# Designing a minibinder against a SleB domain protein

Exposed strands pose a chemical problem: their backbone groups need new hydrogen-bond partners when water leaves, while the oily and charged side chains nearby need compatible neighbors. Here a 67-residue minibinder meets such a site, along with adjoining loops and a helix, on a cell wall hydrolase SleB domain-containing protein from Bacillota.

Target sequence: MKDGAFTLQNLPYGTYTLTISKEFYNKHSMQVVINAGSVSVDVKMKTSFSKAELDLLARLVHAEAKGESYKGQVAVAATVLNRLGHPEYPNTLSGIINHVVVANGRRYYQYEPVLNGSIKQPAGELAVLAVQDALAGWDPSLGATGFFAPAKVGSGSWVRTRPVTVNIGNHRFFK

Starting binder: MRRASRHVLEIALDDGLHTVRVRLRFVRDDDDDGGRRTVRVSAEAVTPLGRRVPLSKDLVIELERRR

The two are predicted to dock like this:
């Protein structure tokens, strides 16, 4: 791998505030003093999610996609992250995963592993890695906010009416 | 005198298992506008399994000179 590299020019000697922002990570600020030729800094950015929230997401990915390809597991993780920032979804990761919609007196869990309890199973290693790749910015779902298995869903189901982004393995991803 | 200065910034996106490294090179010229700079970086992560994946377009770097 090559790290991304770029050059900033026209930096006079002085003290600078360096601020780094990335979606899903805490903003990082630091001072950089430029008073000599080369100055090197190393920034470690921490995700804005708790370990418990990331573990919950990994358990969801495992329960939903443990038999899918790695790319398919990343795609599932990405759909959950993509719901953040949409006004129709809860605004926390745990809220999205545990979301229940009530319609016509019936409860609709957004993720079946929450309903049936399989989310309590520990996540496999690939699911953990898949969450990390989605968090870093890989989205094989192409901006999807949901998915379903066409082989398991009836022809009249609402999910089949949604715009498809991509099919990966046994899953169809949609907005 | 014009002299390019190289400044290396490494960013580690860290949640314990996965590290994305982004290196920035600062080049300093004698010409100086002294203002705020905003840089958006397109780079690739290397996953623990060796797969290259694109970073989100939301990596934003701001550098502001203190007065």
């Amino acid at each position: 791998m090559k790290d991304g590299a770029f050059t900033l020019q026209n930096l006079p000697y002085g003290t600078y505030t360096l601020t780094i922002s990335k979606e899903f990570y805490n903003k990082h600020s630091m001072q950089v003093v430029i008073n000599a030729g080369s100055v090197s800094v190393d920034v470690k950015m921490k995700t804005s999610f708790s370990k418990a929230e990331l573990d919950l997401l990994a358990r969801l990915v495992h329960a939903e996609a443990k038999g899918e390809s790695y790319k398919g597991q990343v795609a599932v993780a990405a759909t959950v992250l993509n719901r953040l920032g949409h006004p129709e979804y809860p605004n926390t990761l745990s809220g999205i995963i545990n979301h229940v919609v009530v319609a016509n007196g019936r409860r609709y869990y957004q993720y079946e592993p929450v309903l049936n309890g399989s989310i309590k199973q520990p996540a496999g290693e690939l699911a953990v890695l898949a969450v990390q790749d989605a968090l870093a910015g890989w989205d094989p779902s192409l901006g999807a906010t949901g998915f379903f298995a066409p082989a398991k869903v009836g022809s009249g189901s609402w999910v089949r009416t949604r715009p498809v982004t991509v099919n990966i393995g046994n899953h169809r991803f949609f907005k | 005198m014009r002299r390019a200065s190289r400044h290396v910034l490494e960013i580690a996106l860290d949640d314990g298992l996965h590290t994305v490294r982004v290196r920035l090179r600062f080049v300093r010229d004698d010409d100086d506008d002294g203002g705020r700079r905003t840089v958006r970086v397109s780079a690739e992560a290397v996953t623990p399994l060796g797969r290259r994946v694109p970073l989100s377009k939301d990596l934003v770097i701001e550098l502001e000179r203190r007065r």

Every structure and binding outcome here comes from computation, with no experimental data behind it. Each candidate adds mutations to the parent, the best design so far, and replaces it only by improving on it. Mutations always belong to the binder, and because they arrive in groups, their individual roles are inferences.

## Leu24Tyr, Ala43Asn and Glu64Val

What happens when three strands each change a residue? The combination is computed to be neutral, so the parent stays. Leu24 packs against target Phe6, whereas tyrosine only grazes target Gly4. Position 43 makes no lasting contact either way. Val64 keeps the backbone hydrogen bond to target Thr17, which apparently does not require glutamate.

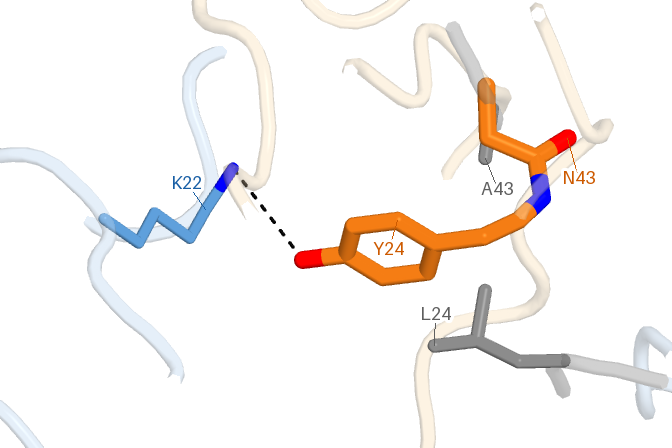
Leu24Tyr and Ala43Asn near target Lys22, with the old binder overlaid on the new pose, old side chains gray, new ones orange and target residues blue. Only one of the repeated predictions is pictured each time, with dashes for its possible hydrogen bonds; only those that persist from model to model count as bonds in the text.

## His7Ala, Asp58Asn and Glu64Thr

How does the binder fare with one ring and two acids fewer? This candidate is computed to be favorable and becomes the parent. In the first strand, Ala7 gives up histidine's packing on target Ile34, Ser38 and Val39, retaining only a light touch on Val39. Loop residue Asp58 sits near the like-charged target Glu23; neutral asparagine forms a backbone hydrogen bond with it instead, plausibly relieving repulsion. Thr64 stays paired with target Thr17.

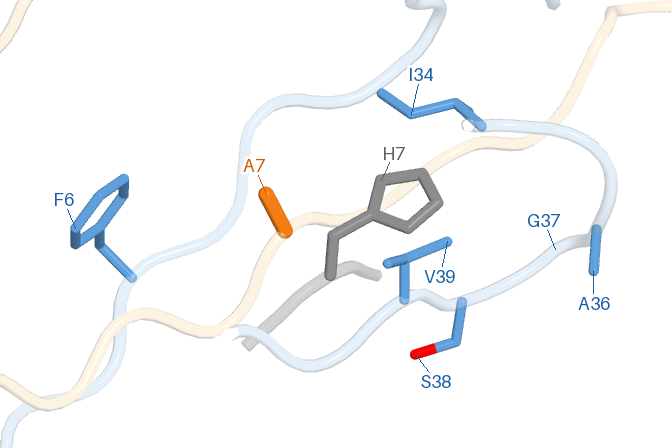
His7Ala beside target Ile34, Ser38 and Val39.

## Leu55Asp, Ser56Asp and Lys57Arg

What does extra negative charge do at the end of the fifth strand? The result is computed to be unfavorable. The pose shifts, and the binder loses Leu55's packing on target Ala136, Ser56's hydrogen bond to the target Gly137 backbone and Lys57's salt bridge with target Asp139. The replacements find no steady partners, perhaps because aspartates suit neither a nonpolar contact nor an acidic neighborhood.

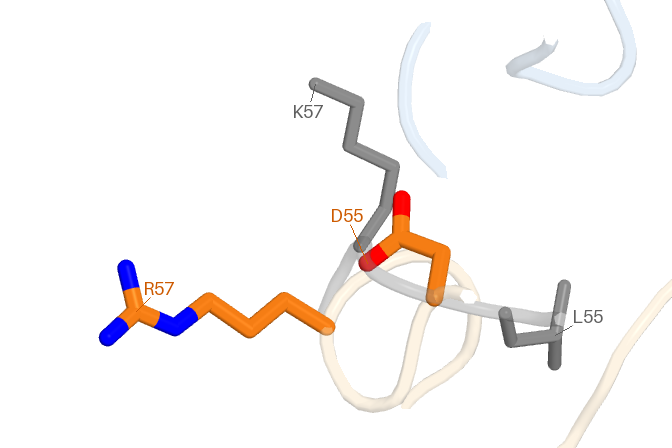
Lys57Arg and Leu55Asp, with the old binder overlaid on the new pose and no target residue close enough to draw.

## Ala7Gly, Leu9Phe and Leu59Trp

How do a glycine and two aromatic rings fit? They are computed to be strongly unfavorable, and the binder adopts a different pose. Leu9 nestles among target Leu18, Ile20, Val41 and Val43, but neither Phe9 nor Gly7 holds a contact. Trp59 extends leucine's contact with target Lys22 to Ile20 and Met45, possibly competing with the binder's first strand for that surface.

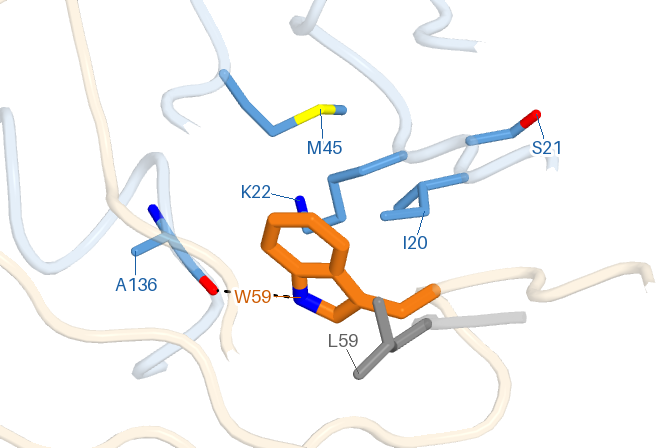
Leu59Trp with target Ile20, Lys22 and Met45.

## Val8Thr, Val27Pro and Leu59Pro

What follows from a strand threonine and two loop prolines? This set is computed to be strongly favorable and is carried forward as the new parent. Thr8 preserves valine's backbone bonds to target Val39 and Val41. Pro27 brushes target Leu8, Gln9 and Asn10, where valine has no steady contact, while Pro59 trades packing on target Lys22 for light contact around it. Elsewhere, binder Lys57 gains a salt bridge with target Glu23. Proline restricts the backbone and may hold these loops in a useful shape, though no mutation can be credited alone.

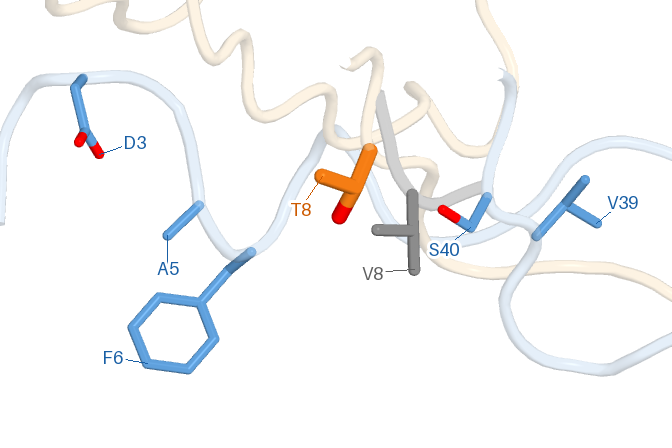
Val8Thr near target Phe6, Val39 and Ser40.

## His18Pro, Leu55Asp and Val60Ile

Where do a proline, an acid and a larger branched residue lead? To a shifted pose that is computed to be strongly unfavorable. His18 lies against Gln132, Asp133 and Ala136 of the target helix and hydrogen-bonds to Asp133. Proline cannot donate a hydrogen bond and merely skims target Gln132. Asp55 loses leucine's contact with target Gly137, while Ile60 keeps the backbone bond to target Ser21.

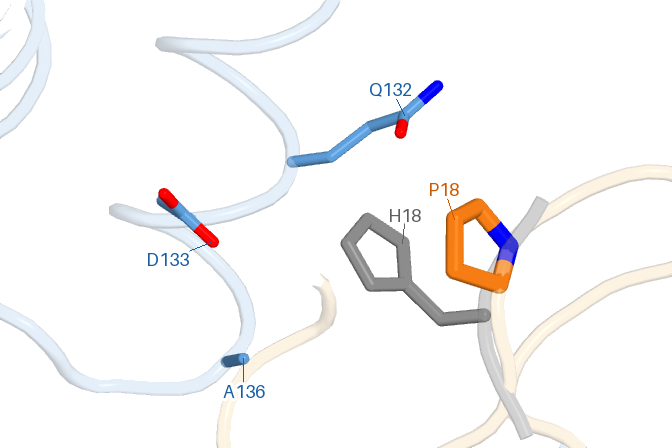
His18Pro facing target Gln132, Asp133 and Ala136.

## Arg3Asp, Ile11Leu and Lys57Arg

What comes of one charge reversal and two conservative swaps? Together they are computed to be unfavorable, and the pose moves. Asp3 abandons arginine's packing along target Asn10, Leu11 and Pro12. Position 11 switches from target Ile20 and Met45 to Leu18 and Val41, suggesting that the first strand slips. Arg57 keeps the salt bridge to target Glu23 and adds hydrogen bonds to target Lys22 and Asn82, without rescuing the candidate.

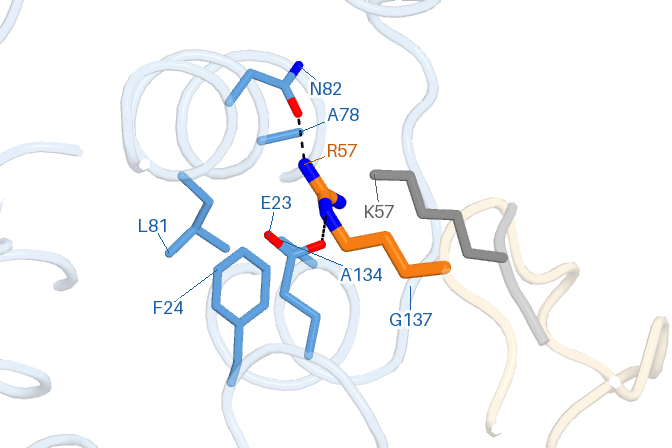
Lys57Arg near target Glu23, Phe24 and Asn82.

## Ile11Leu, Pro27Ile and Ile61Leu

How much does shape matter among nonpolar residues? These exchanges are computed to be strongly unfavorable, with a displaced pose. Strand residues 11 and 61 both leave target Ile20, for target Val43 and Leu18 respectively, and Ile27 loses proline's light loop contacts. Isoleucine branches closer to the backbone than leucine, which may suit both the strands and this surface.

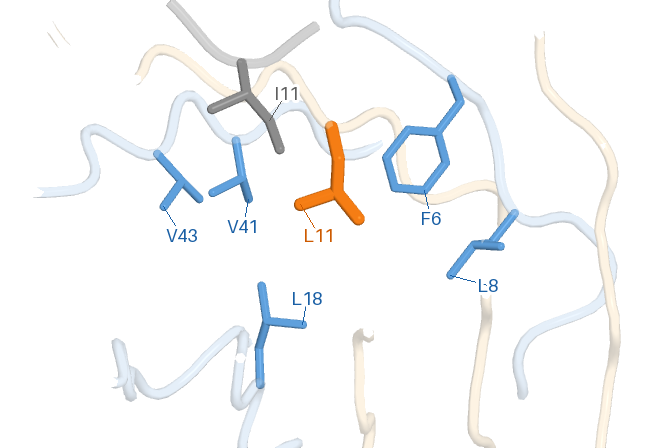
Ile11Leu near target Leu18, Val41 and Val43, with the old binder overlaid on the new pose.

## Leu9Phe, Glu62Asp and Leu63Asp

What if the first strand gains a ring and the last gains aspartates? The change is computed to be strongly unfavorable, and no reliable pose emerges. In the parent, Leu9 contacts target Ile20 and Val41, Glu62 pairs with the target Thr19 backbone, and Leu63 rests on target Tyr16 and Leu18. Aspartate is a poor strand former and would put charge on that oily surface, a possible explanation.

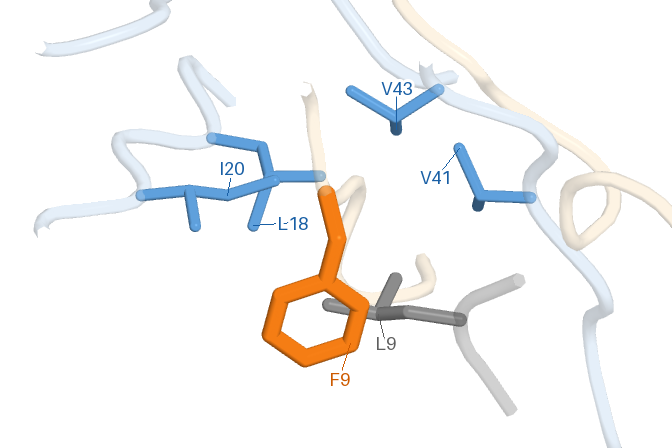
Leu9Phe overlaid on the parent's pose, among target Leu18, Ile20, Val41 and Val43.

## Ala4Asp, Arg25Val and Lys57Tyr

How does redistributing charge affect the binder? It is computed to be strongly unfavorable here, leaving the binding pose uncertain. The parent's Ala4 bonds to the target Leu11 backbone and sits against target Gly37, where aspartate may be too large or polar. Tyrosine cannot reproduce Lys57's salt bridge with target Glu23. Arg25 has no steady target contact to lose.

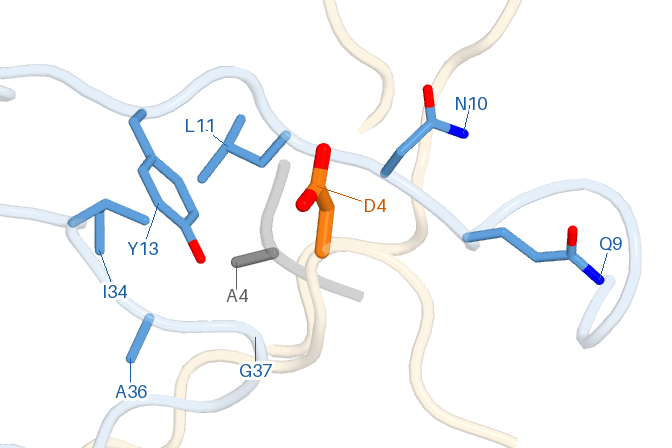
Ala4Asp overlaid on the parent's pose, near target Asn10, Leu11 and Gly37.

## Arg6Val, Thr64Ile and Arg65Trp

What is the effect of making the outer strands more hydrophobic? This candidate is computed to be strongly unfavorable. Arg6 packs on target Ser38 and pairs with target Val39, but in the shifted pose valine just reaches target Gly37. Ile64 keeps its backbone bond to target Thr17. Trp65 retains packing on target Tyr16 and adds Pro12, yet loses arginine's hydrogen bond to the target Tyr13 backbone.

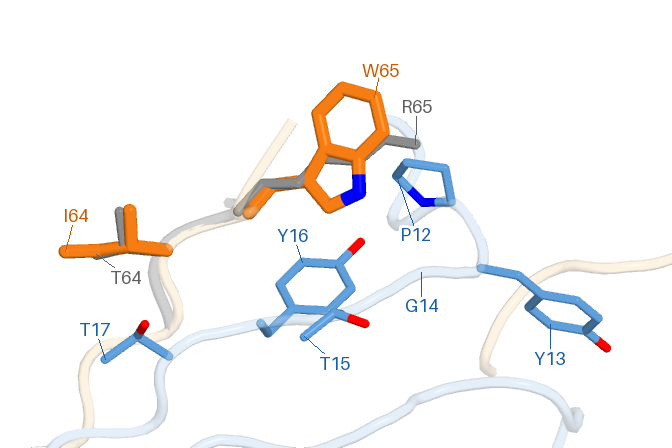
Arg65Trp and Thr64Ile along target Pro12, Tyr13, Tyr16 and Thr17.

## Leu13Ile, Phe26Arg and Arg37Ile

How does the interface respond when a leucine changes shape and an arginine moves? The outcome is computed to be strongly unfavorable, with a shift in pose. Position 13 leaves target Lys22, Tyr25 and Ala136 for Gly4 and Ile20. Arg26 loses phenylalanine's packing on target Asn10 and Leu11, and Ile37 lacks the side-chain donors arginine offers the target Asn10 backbone, probably loosening the hold on that loop.

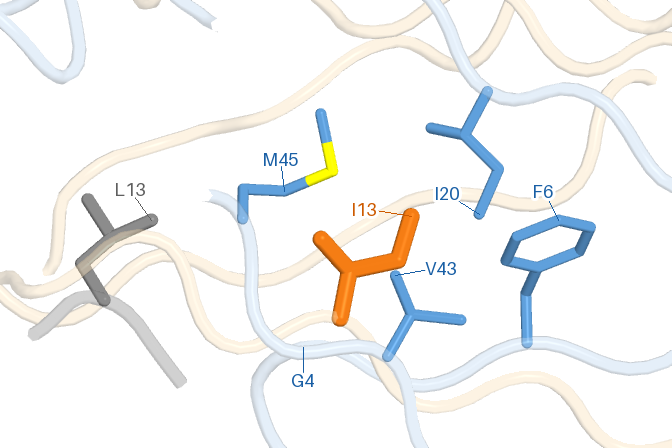
Leu13Ile near target Gly4, Phe6 and Ile20, with the old binder overlaid on the new pose.

## Arg25Ala, Val53Ala and Glu62Val

What happens when three strand side chains get smaller? Trimming them is computed to be strongly unfavorable, and the binder shifts. Ala53 keeps valine's contact with target Trp138 but loses target Asp133. Ala25 gains a backbone bond to target Leu8, and Val62 keeps the one to target Thr19. These local changes do not readily explain so large a decline.

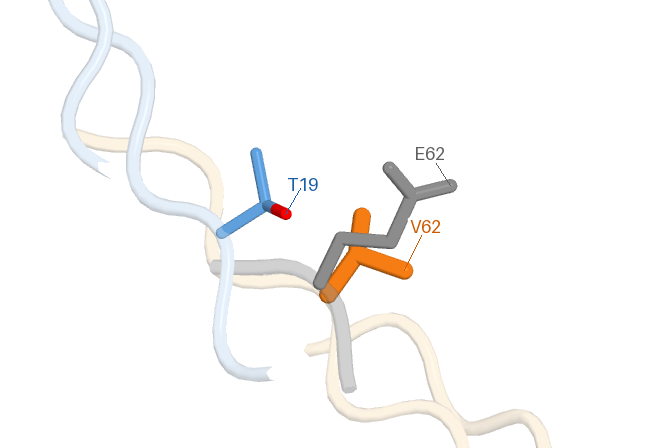
Glu62Val beside target Thr19.

## Leu17Phe, His18Phe and Ser56Thr

How do paired phenylalanines and a loop threonine fare? They are computed to be strongly unfavorable and produce a different pose. Phe17 spreads beyond leucine's partner, target Gln132, to target Leu54, Val128 and Val131. Phe18 still packs on the helix but loses histidine's hydrogen bond to target Asp133, and Thr56 loses serine's bonds to target Gly137 and Asp139. Added nonpolar contact seems a poor substitute for these polar links.

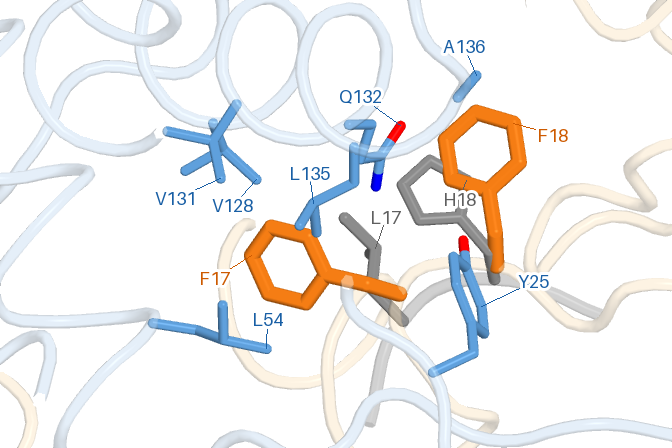
His18Phe and Leu17Phe near target Tyr25, Val128, Gln132 and Ala136, with the old binder overlaid on the new pose.

## Arg6Asp, Arg25Ala and Phe26Leu

What results from removing two arginines and a ring? The candidate is computed to be strongly unfavorable. As the pose shifts, Asp6 gives up target Ser38 and Val39 for a faint contact with Gly37, and the binder's N-terminus releases target Pro12 and Tyr13. Position 26 moves from target Asn10 and Leu11 to Leu8, while Ala25, like the arginine before it, has no steady partner.

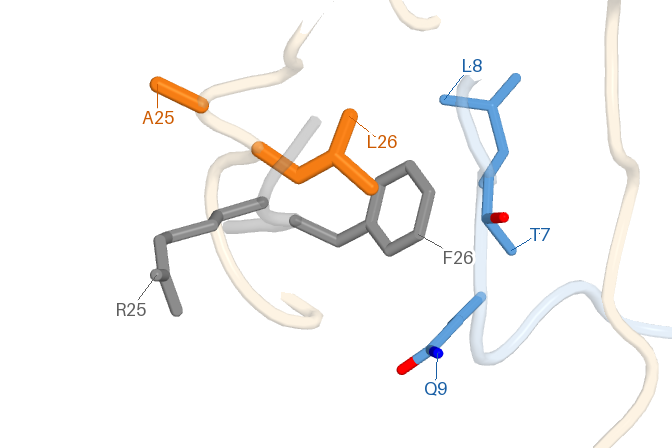
Phe26Leu and Arg25Ala near target Thr7, Leu8 and Gln9, with the old binder overlaid on the new pose.

## Leu13Tyr, Leu63Ile and Arg65Tyr

How are two tyrosines and a change in branching received? The group is computed to be strongly unfavorable and yields no dependable pose. Tyrosine may crowd Leu13's place among target Lys22, Tyr25 and Ala136. The other mutations alter residues that pack on target Tyr16, so the cause remains unresolved.

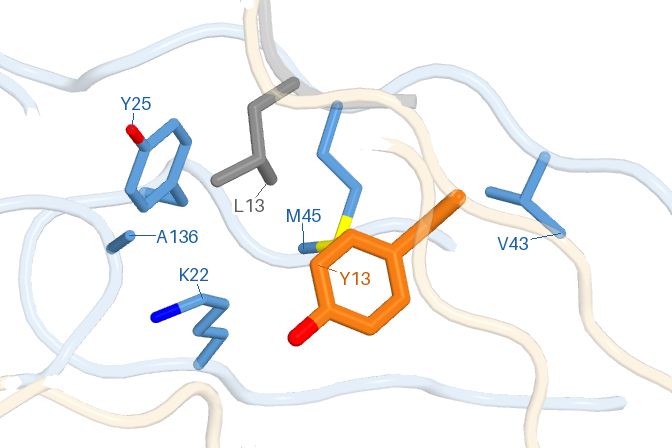
Leu13Tyr overlaid on the parent's pose, near target Lys22, Tyr25 and Ala136.

## Leu9Phe, Leu13Met and Glu62Ala

What do a ring, a flexible chain and an alanine do together? These strand mutations are computed to be strongly unfavorable, with the binder docking differently. Phe9 keeps target Ile20 but exchanges Val41 for Val43 and Met45. Met13 leaves leucine's site for target Leu54, suggesting that hydrophobicity alone is insufficient there. Ala62 remains paired with target Thr19.

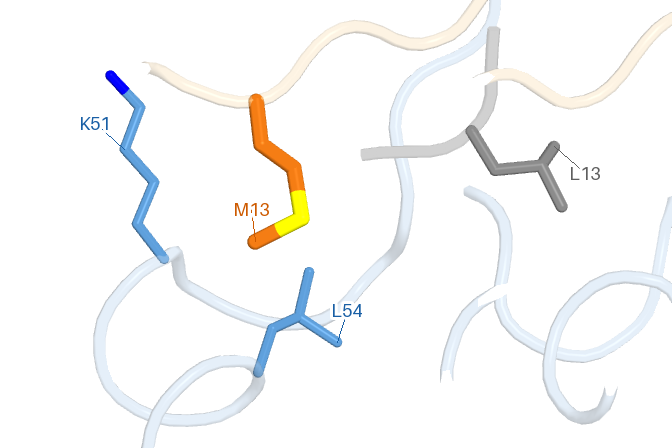
Leu13Met near target Lys51 and Leu54, with the old binder overlaid on the new pose.

## Arg3Ser, Arg6Ile and Glu10Met

What if the N-terminal segment sheds three charged residues? That is computed to be strongly unfavorable, and the pose shifts. Ser3 loses arginine's packing on the target's Asn10 to Pro12 loop. Ile6 loses the backbone bond to target Val39 and only brushes it and Gly37. Met10 preserves pairing with target Val41 and Val43, so the arginine replacements look the likelier cause.

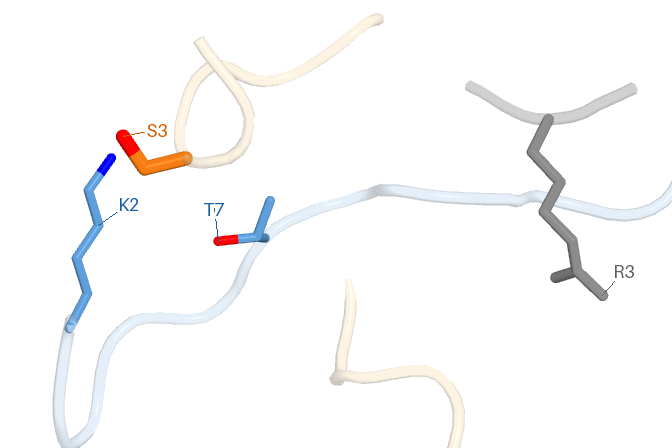
Arg3Ser near target Lys2 and Thr7, with the old binder overlaid on the new pose.

## What this target wants from a binder

The best design combines His7Ala, Asp58Asn and Glu64Thr with Val8Thr, Val27Pro and Leu59Pro. It is computed to be far more favorable than the start, with a confidently predicted interface.

Final binder: MRRASRATLEIALDDGLHTVRVRLRFPRDDDDDGGRRTVRVSAEAVTPLGRRVPLSKNPVIELTRRR

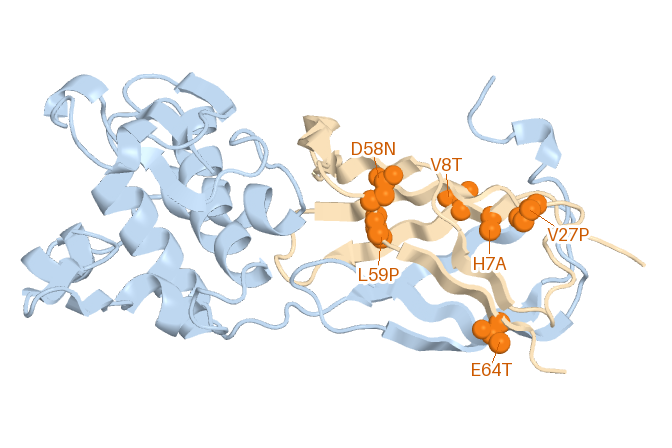
The final complex, with the target pale blue, the binder pale orange and side chains that differ from the start as orange spheres.

The predictions favor backbone pairing along two target strands: binder residues 6 to 14 follow target Val39 to Met45, and binder residues 60 to 66 follow target Ser21 back to Thr15. Between them, they favor closely fitted aliphatic side chains, with binder Leu9, Ile11 and Ile61 on target Ile20, Leu13 against target Tyr25, and Leu63 on target Tyr16 and Leu18.

Around this core, the favored binder has a hydrogen-bonding histidine at 18 for target Asp133, a small serine at 56 for the target Gly137 backbone, and a positive residue at 57 with a neutral one at 58 near target Glu23. It retains long arginines at 3, 6, 37 and 65 and phenylalanine at 26, and has loop prolines at 27 and 59.

With the caution that no mutation is tested alone, the predictions argue against phenylalanine at binder position 9, reshaping 11 or 13, aspartate at 55 or 63, and replacing the arginines at 3 and 6. They favor keeping the strands aligned over adding bulky contacts that come with a changed pose.